Substitutions in a nanobody against a DUF370 protein

The target is a DUF370 domain-containing protein from Bacillota.

Target sequence: MFLHIGDDLVVREKDIIGIFDFETATLSKHTKKYLQDKEKKHMTLAISEQLPKAFVVIQRKKVSDSKVFFTLVSSLTLKKRAENNRLTE

Starting nanobody, numbered sequentially along the chain: QLQLVESGGGLVQAGGSLRLSCTASGSYSIAGWFRQGPGKEREFVAYIIVAINSTYYADSVKGRFTISRDNAKNTLYLQMNSLKSEDTAVYYCAATPKGYDNTDVWGKGTRVTVSS

In silico complex, binder last:
């Protein structure tokens, strides 16, 4: 099952570790450090049509590091999409 | 309500440089620059995520444009170097206000014309 996370970008639901709202998640020093470290490793991808609202953490099987995608779709909207996918399966 | 005012646009020769400014009346979590060239759709140029001080650029401007900000002045900058005629556009500042209502806010734009 795939989740549309903005623009033409879709990811496998099984690979999603978490979906986070930017403003509230980055109140944590741990979260800030996590994102800064991912940027130093070039493991972030910006979805570039509009200013982002959320970030999605993706971990594929047998890949040691996670990737972070920035999306204009809110974390609430993404979570509802994932829930609806599970309900329609 | 957050207000954004751009300045610094003008006429510049190809290969030249120009710096745009965007002064904000309040706080934002993410802000950036977009542009609309003649007969074209608006396109992304660059943005900055304030909390982690991280910058992102469209491929067409990487290495030539730099986004930055001055917290004391609440001002966002776009330094544009090695300008090309294809950079001719109205440049818009945009920001996501902090708080519950996070609908993006846009400035009126500032015009940049790059001549040959």
């Amino acid at each position: 099952m795939f989740l549309h996370i903005g623009d033409d970008l879709v990811v496998r639901e099984k690979d999603i570790i978490g979906i986070f709202d930017f403003e509230t998640a980055t109140l944590s020093k741990h979260t800030k450090k996590y994102l800064q470290d991912k940027e130093k490793k070039h493991m972030t991808l910006a979805i570039s049509e509009q200013l982002p609202k959320a970030f999605v953490v993706i971990q594929r099987k047998k890949v040691s590091d996670s990737k972070v995608f920035f999306t204009l779709v809110s974390s609430l909207t993404l979570k509802k999409r994932a829930e609806n996918n599970r309900l329609t399966e | 309500q957050l207000q954004l005012v751009e300045s610094g646009g003008g006429l510049v020769q190809a290969g030249g440089s120009l710096r745009l400014s965007c002064t904000a009346s309040g706080s934002y979590s993410i802000a950036g620059w977009f542009r609309q060239g003649p007969g074209k759709e608006r396109e992304f140029v660059a943005y900055i995520i304030v909390a982690i001080n991280s910058t992102y650029y469209a491929d067409s401007v990487k290495g030539r444009f730099t986004i930055s900000r001055d917290n004391a002045k609440n001002t966002l900058y776009l330094q544009m170097n090695s300008l090309k005629s294809e950079d001719t556009a109205v440049y818009y500042c945009a920001a996501t206000p902090k708080g519950y209502d996070n609908t993006d806010v846009w400035g009126k734009g500032t015009r940049v014309t790059v001549s040959s």

Every structure and effect on binding here is a computed prediction, not a measurement.

Is it true that G32V with D104Y would leave binding unaffected? No, predicted binding drops relative to the starting design, our template. The binder's G32 grazes the target's L51, and D104 in CDR3 forms a salt bridge with the target's K53. The variant has no reliable pose, and either added bulk or lost charge could be responsible.

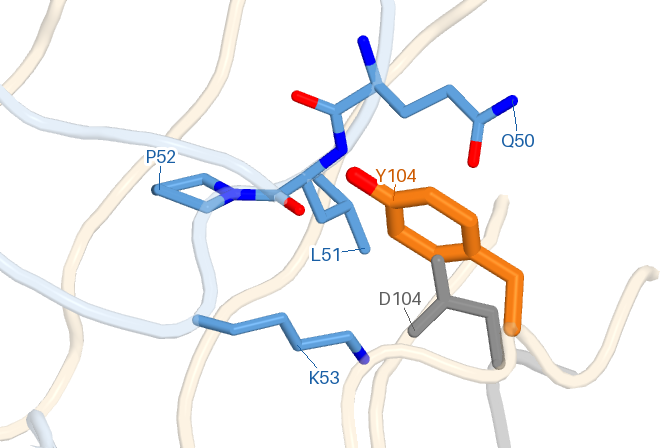
D104Y overlaid on the template's pose, with the old side chain gray, the new one orange and target residues Q50 to K53 blue. Here and below, any dashes link polar atoms that lie close in one sampled model; a bond that most other predictions lack is treated as absent in the text.

Does binding get worse or better with G32H and N102I? Worse, most likely. The binder's N102 has a backbone hydrogen bond with the target's K53, which isoleucine could in principle keep. Histidine may crowd the space around the former glycine, but no dependable pose emerges to check.

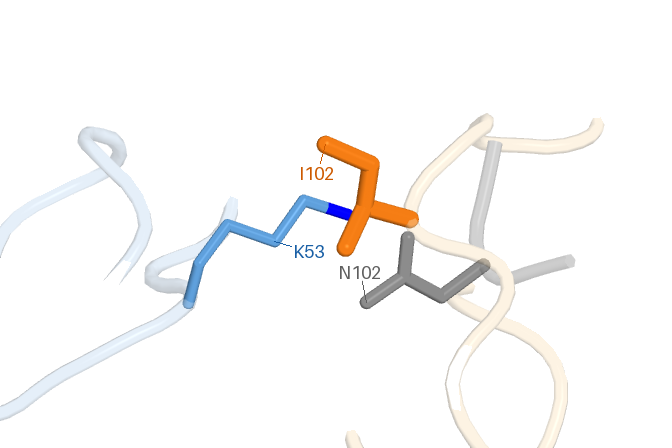
N102I overlaid beside the target's K53.

Is I30W predicted to strengthen or weaken binding? To weaken it. In the binder's CDR1, I30 rests against the target's nonpolar F22, L51 and P52. Tryptophan is hydrophobic too, so the uncertain placement of this variant suggests a problem of size or shape.

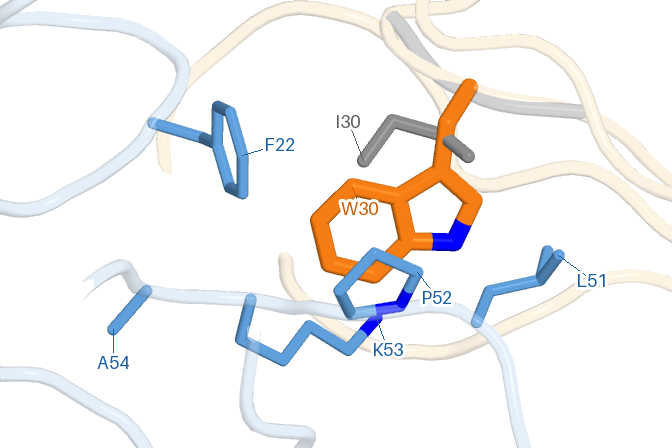
I30W overlaid near the target's F22, L51 and P52.

Does D104W affect how the binder binds? It seems to: predicted binding weakens, and the pose becomes uncertain. This round isolates position 104, suggesting that an aromatic ring cannot replace the acid's pairing with the target's K53.

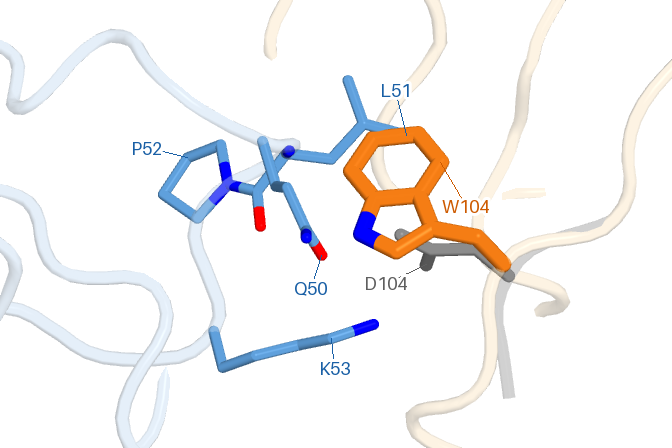
D104W overlaid near the target's Q50 to K53.

Could A31V with G99R give a tighter hold? No, a looser hold is expected, with no clear pose. The binder's A31 brushes the target's L51, while G99 has a backbone hydrogen bond with the target's E23. Arginine might seem suited to that acid, but the loop may need glycine's flexibility, or valine may be the obstacle.

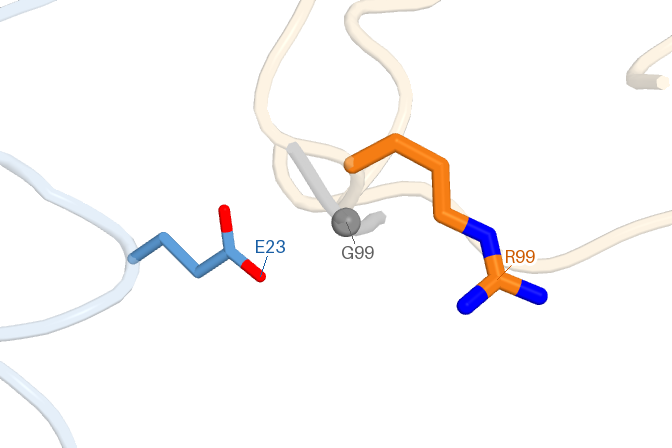
G99R beside the target's E23.

What do I52V, S54D and D104E do to complex formation? They are predicted to disfavour it, leaving the pose unresolved. In the binder's CDR2, I52 lies against the target's helical K32, L35 and Q36, and S54 meets the target's E39. Valine offers less surface, aspartate could repel that acid, and the longer glutamate may misalign the salt bridge.

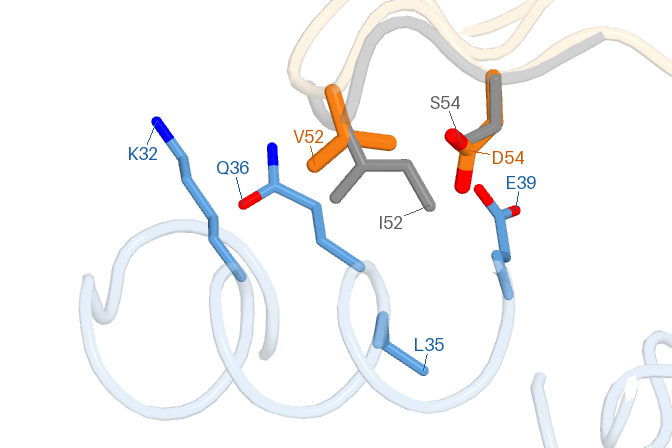
I52V and S54D overlaid near the target's K32, L35, Q36 and E39.

Would I52V, S54K and N102W leave binding unchanged? No, it is predicted to fall. Lysine could complement the target's E39, but shortening the binder's I52 or putting a large ring near the target's K53 may outweigh that. Without a trustworthy pose, this remains conjecture.

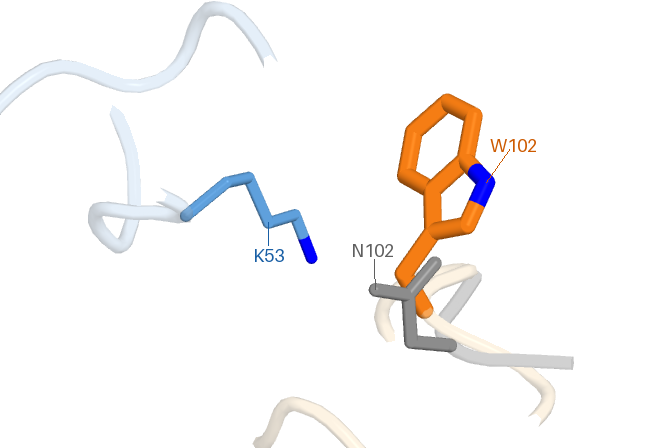
N102W overlaid beside the target's K53.

Can you tell whether binding gets worse or better with I52E and N102D? Probably worse, by this prediction. Both acids replace residues near target lysines, yet no settled pose results. One plausible cost is putting a charge where isoleucine covered the target's hydrophobic L35.

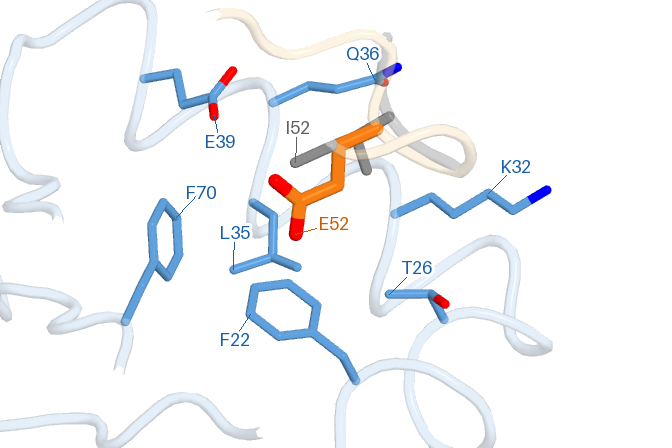
I52E overlaid near the target's K32, L35, Q36 and E39.

Are Y56L and A94S predicted to strengthen or weaken binding? To strengthen it greatly, and both enter the template. At the end of CDR2, Y56 hydrogen bonds to the target's E39 and contacts its A46 and F70; leucine keeps only A46. Binder position 94 skims the target's L51 either way, and contact with the target's Q50 passes from the binder's F34 to Y47. These contacts do not explain so large a gain.

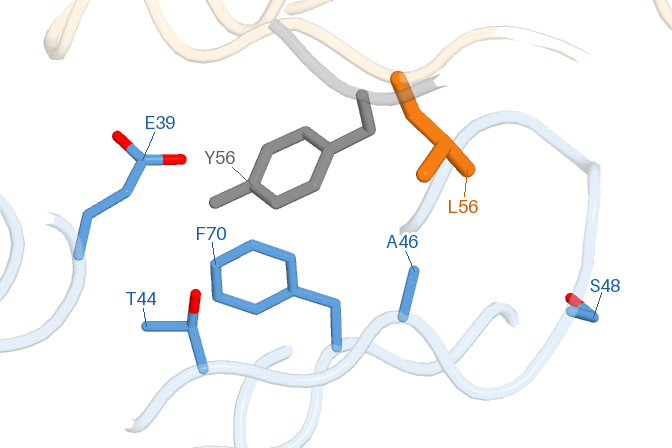
Y56L with the target's E39, A46 and F70.

Do S29R, S54N and S94M affect binding? They seem to: predicted binding weakens sharply, with no credible pose. The template's S54 now hydrogen bonds to the target's E39, while S29 and S94 lightly touch the target's E23 and L51, respectively. Enlarging these serines could disrupt that bond or crowd the interface.

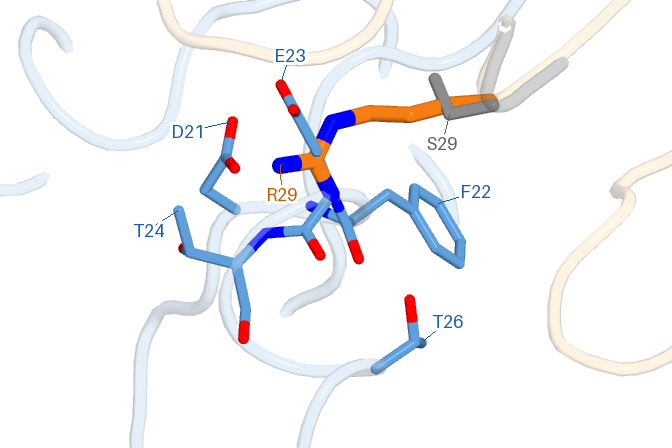
S29R overlaid near the target's D21, F22 and E23.

Could I49Q with L56I tighten the hold? No, the modelled hold is far looser and the pose uncertain. The binder's I49 sits against the target's F22, P52 and F70, a hydrophobic patch probably ill suited to glutamine. Isoleucine's different branching at binder position 56 may also fit the target's A46 less well.

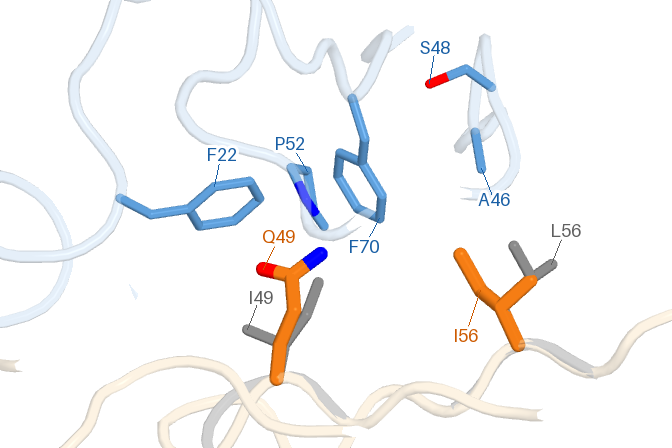
I49Q and L56I overlaid near the target's F22, A46, P52 and F70.

What outcome would you predict for S29T? Complex formation is predicted to be favoured, and the template takes on T29. Serine in CDR1 scarcely reaches the target's E23, whereas threonine rests against it. The extra methyl group plausibly adds packing while keeping the hydroxyl.

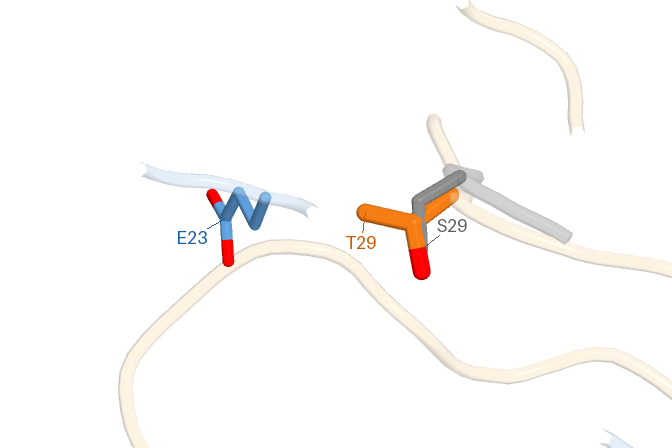
S29T beside the target's E23.

Is it true that Y47M, A95H and G99K would make no difference? No, predicted binding drops steeply, and the binder cannot be placed reliably. Its framework Y47 covers the target's loop at Q50, L51 and P52, which methionine may do poorly. Histidine adds bulk near that same L51, and lysine could disturb the backbone bond to the target's E23.

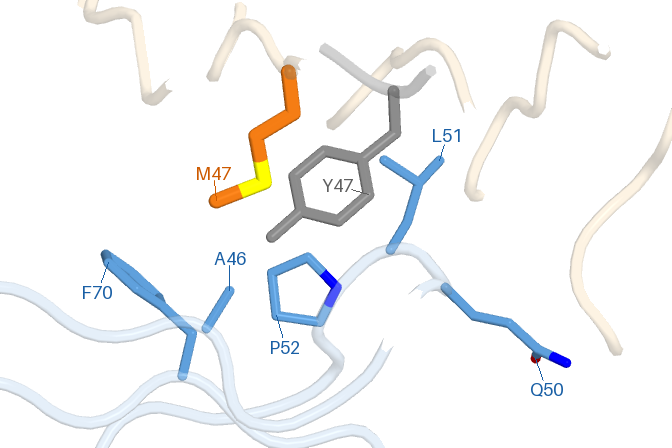
Y47M with the target's Q50, L51 and P52.

Is binding worse or better with A31M? Most likely worse, in the model. Methionine, like alanine, only grazes the target's L51, while the binder's I49 loses contact with the target's P52. The larger side chain may subtly shift its surroundings.

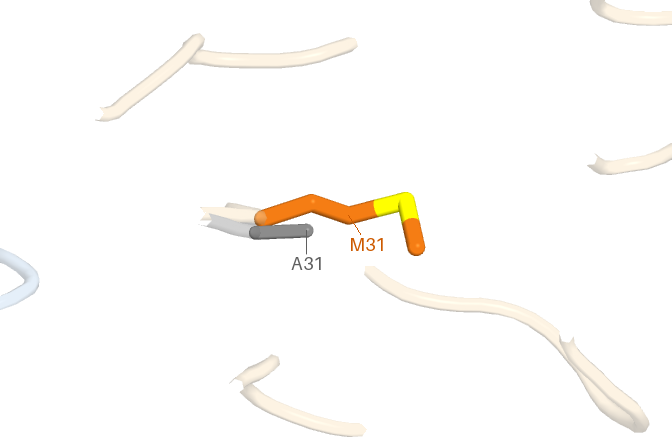
A31M, with no target residue close enough to be drawn.

Is A31M together with T96V and P97A predicted to strengthen or weaken binding? To strengthen it, and all three join the template. In CDR3, V96 trades threonine's hydrogen bond to the target's K53 for packing against its L51 and K53. A97 gains a faint touch on the target's E23, and M31 remains peripheral. The binder's N102 also gains a hydrogen bond to the target's D21 and packing against its K53. Since A31M alone did worse, the CDR3 pair probably helps, though neither substitution is isolated.

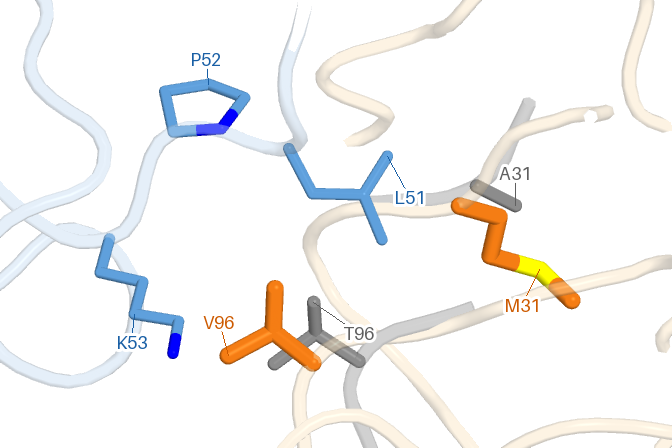
T96V and A31M with the target's L51, P52 and K53.

Do N102W and T103I alter binding? Apparently so: computed binding weakens greatly, and no convincing pose remains. The binder's T103 only brushes the target's K53, so the likelier cost is replacing the compact, hydrogen-bonding asparagine with a bulky ring.

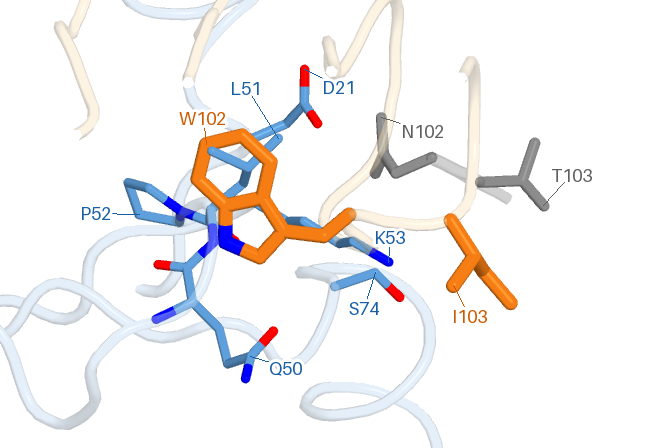
N102W and T103I overlaid near the target's D21, K53 and S74.

Could N102L alone give a tighter hold? No, a much looser one is predicted. Leucine still lies against the target's K53, but the backbone bond to that residue and the hydrogen bond to the target's D21 both vanish. With size roughly preserved, this round points to the value of the polar amide.

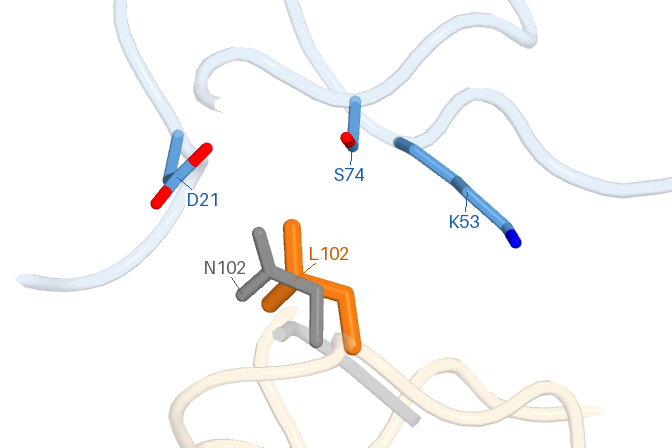
N102L with the target's D21, K53 and S74.

How would I30L, M31V and A51Y affect complex formation? It is predicted to be strongly disfavoured, with an uncertain pose. The binder's small A51 nestles against the target's T26 and K32, where tyrosine may not fit. The CDR1 substitutions could also upset packing around the target's L51.

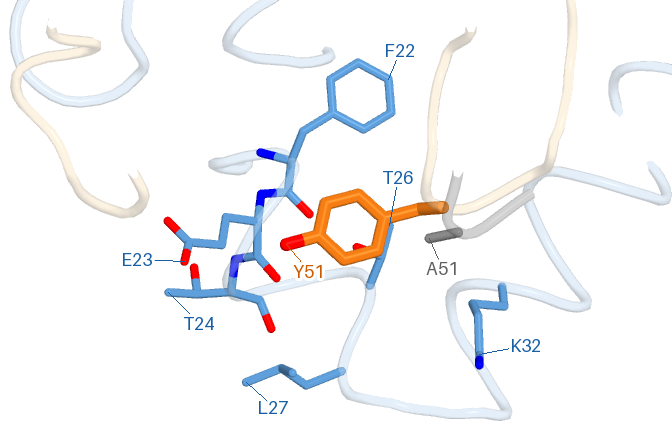
A51Y overlaid near the target's F22, T26 and K32.

Would I49F, S54L and N102G leave binding unaffected? No, predicted binding falls sharply and the pose shifts. F49 keeps the target's F22 and F70 but loses its P52, L54 gives up the hydrogen bond to the target's E39, and G102 retains only the backbone bond to the target's K53. Framework contacts rearrange, bringing the binder's E41 near the target's E49, where like charges may repel.

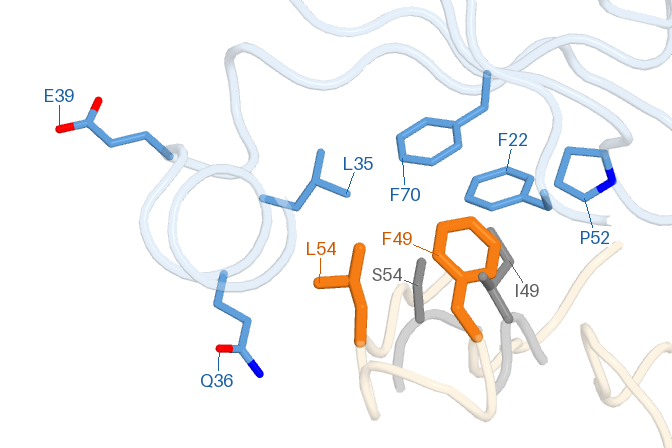
I49F and S54L with the target's F22, E39, P52 and F70.

The best design overall carries S29T, A31M, Y56L, A94S, T96V and P97A, and is predicted to bind far better than the start.

Final sequence: QLQLVESGGGLVQAGGSLRLSCTASGSYTIMGWFRQGPGKEREFVAYIIVAINSTLYADSVKGRFTISRDNAKNTLYLQMNSLKSEDTAVYYCSAVAKGYDNTDVWGKGTRVTVSS

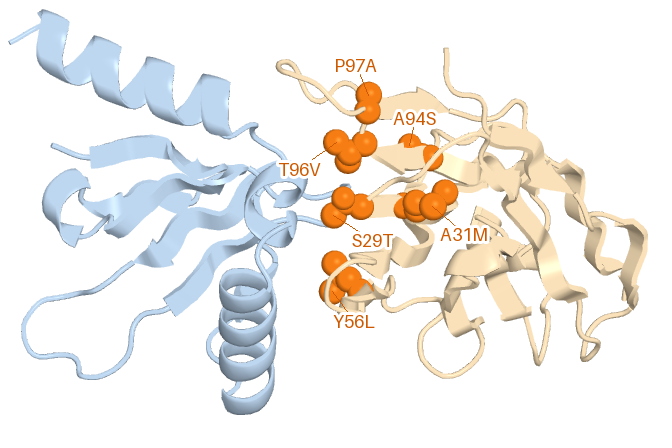
The final complex, with the target pale blue, the binder pale orange and side chains that differ from the start as orange spheres.

What, then, does this target want? The predictions favour close hydrophobic packing over its F22, L51, P52 and F70, supplied by the binder's I30, Y47, I49 and V96. Along the target's helical surface, they favour the binder's T29 against E23, a small A51 by T26 and K32, a nonpolar I52 on L35, and S54 hydrogen bonding to E39. Leucine at binder position 56, against the target's A46, is favoured in company with the binder's S94.

In CDR3, the predictions favour asparagine at 102 to link the target's D21 and K53, and aspartate at 104 to pair with that lysine. They argue against leucine at binder position 102 and tryptophan at 30 or 104. More tentatively, because these substitutions came in groups, they discourage enlarging the binder's G32, A51 or G99, or making its I49 or I52 polar.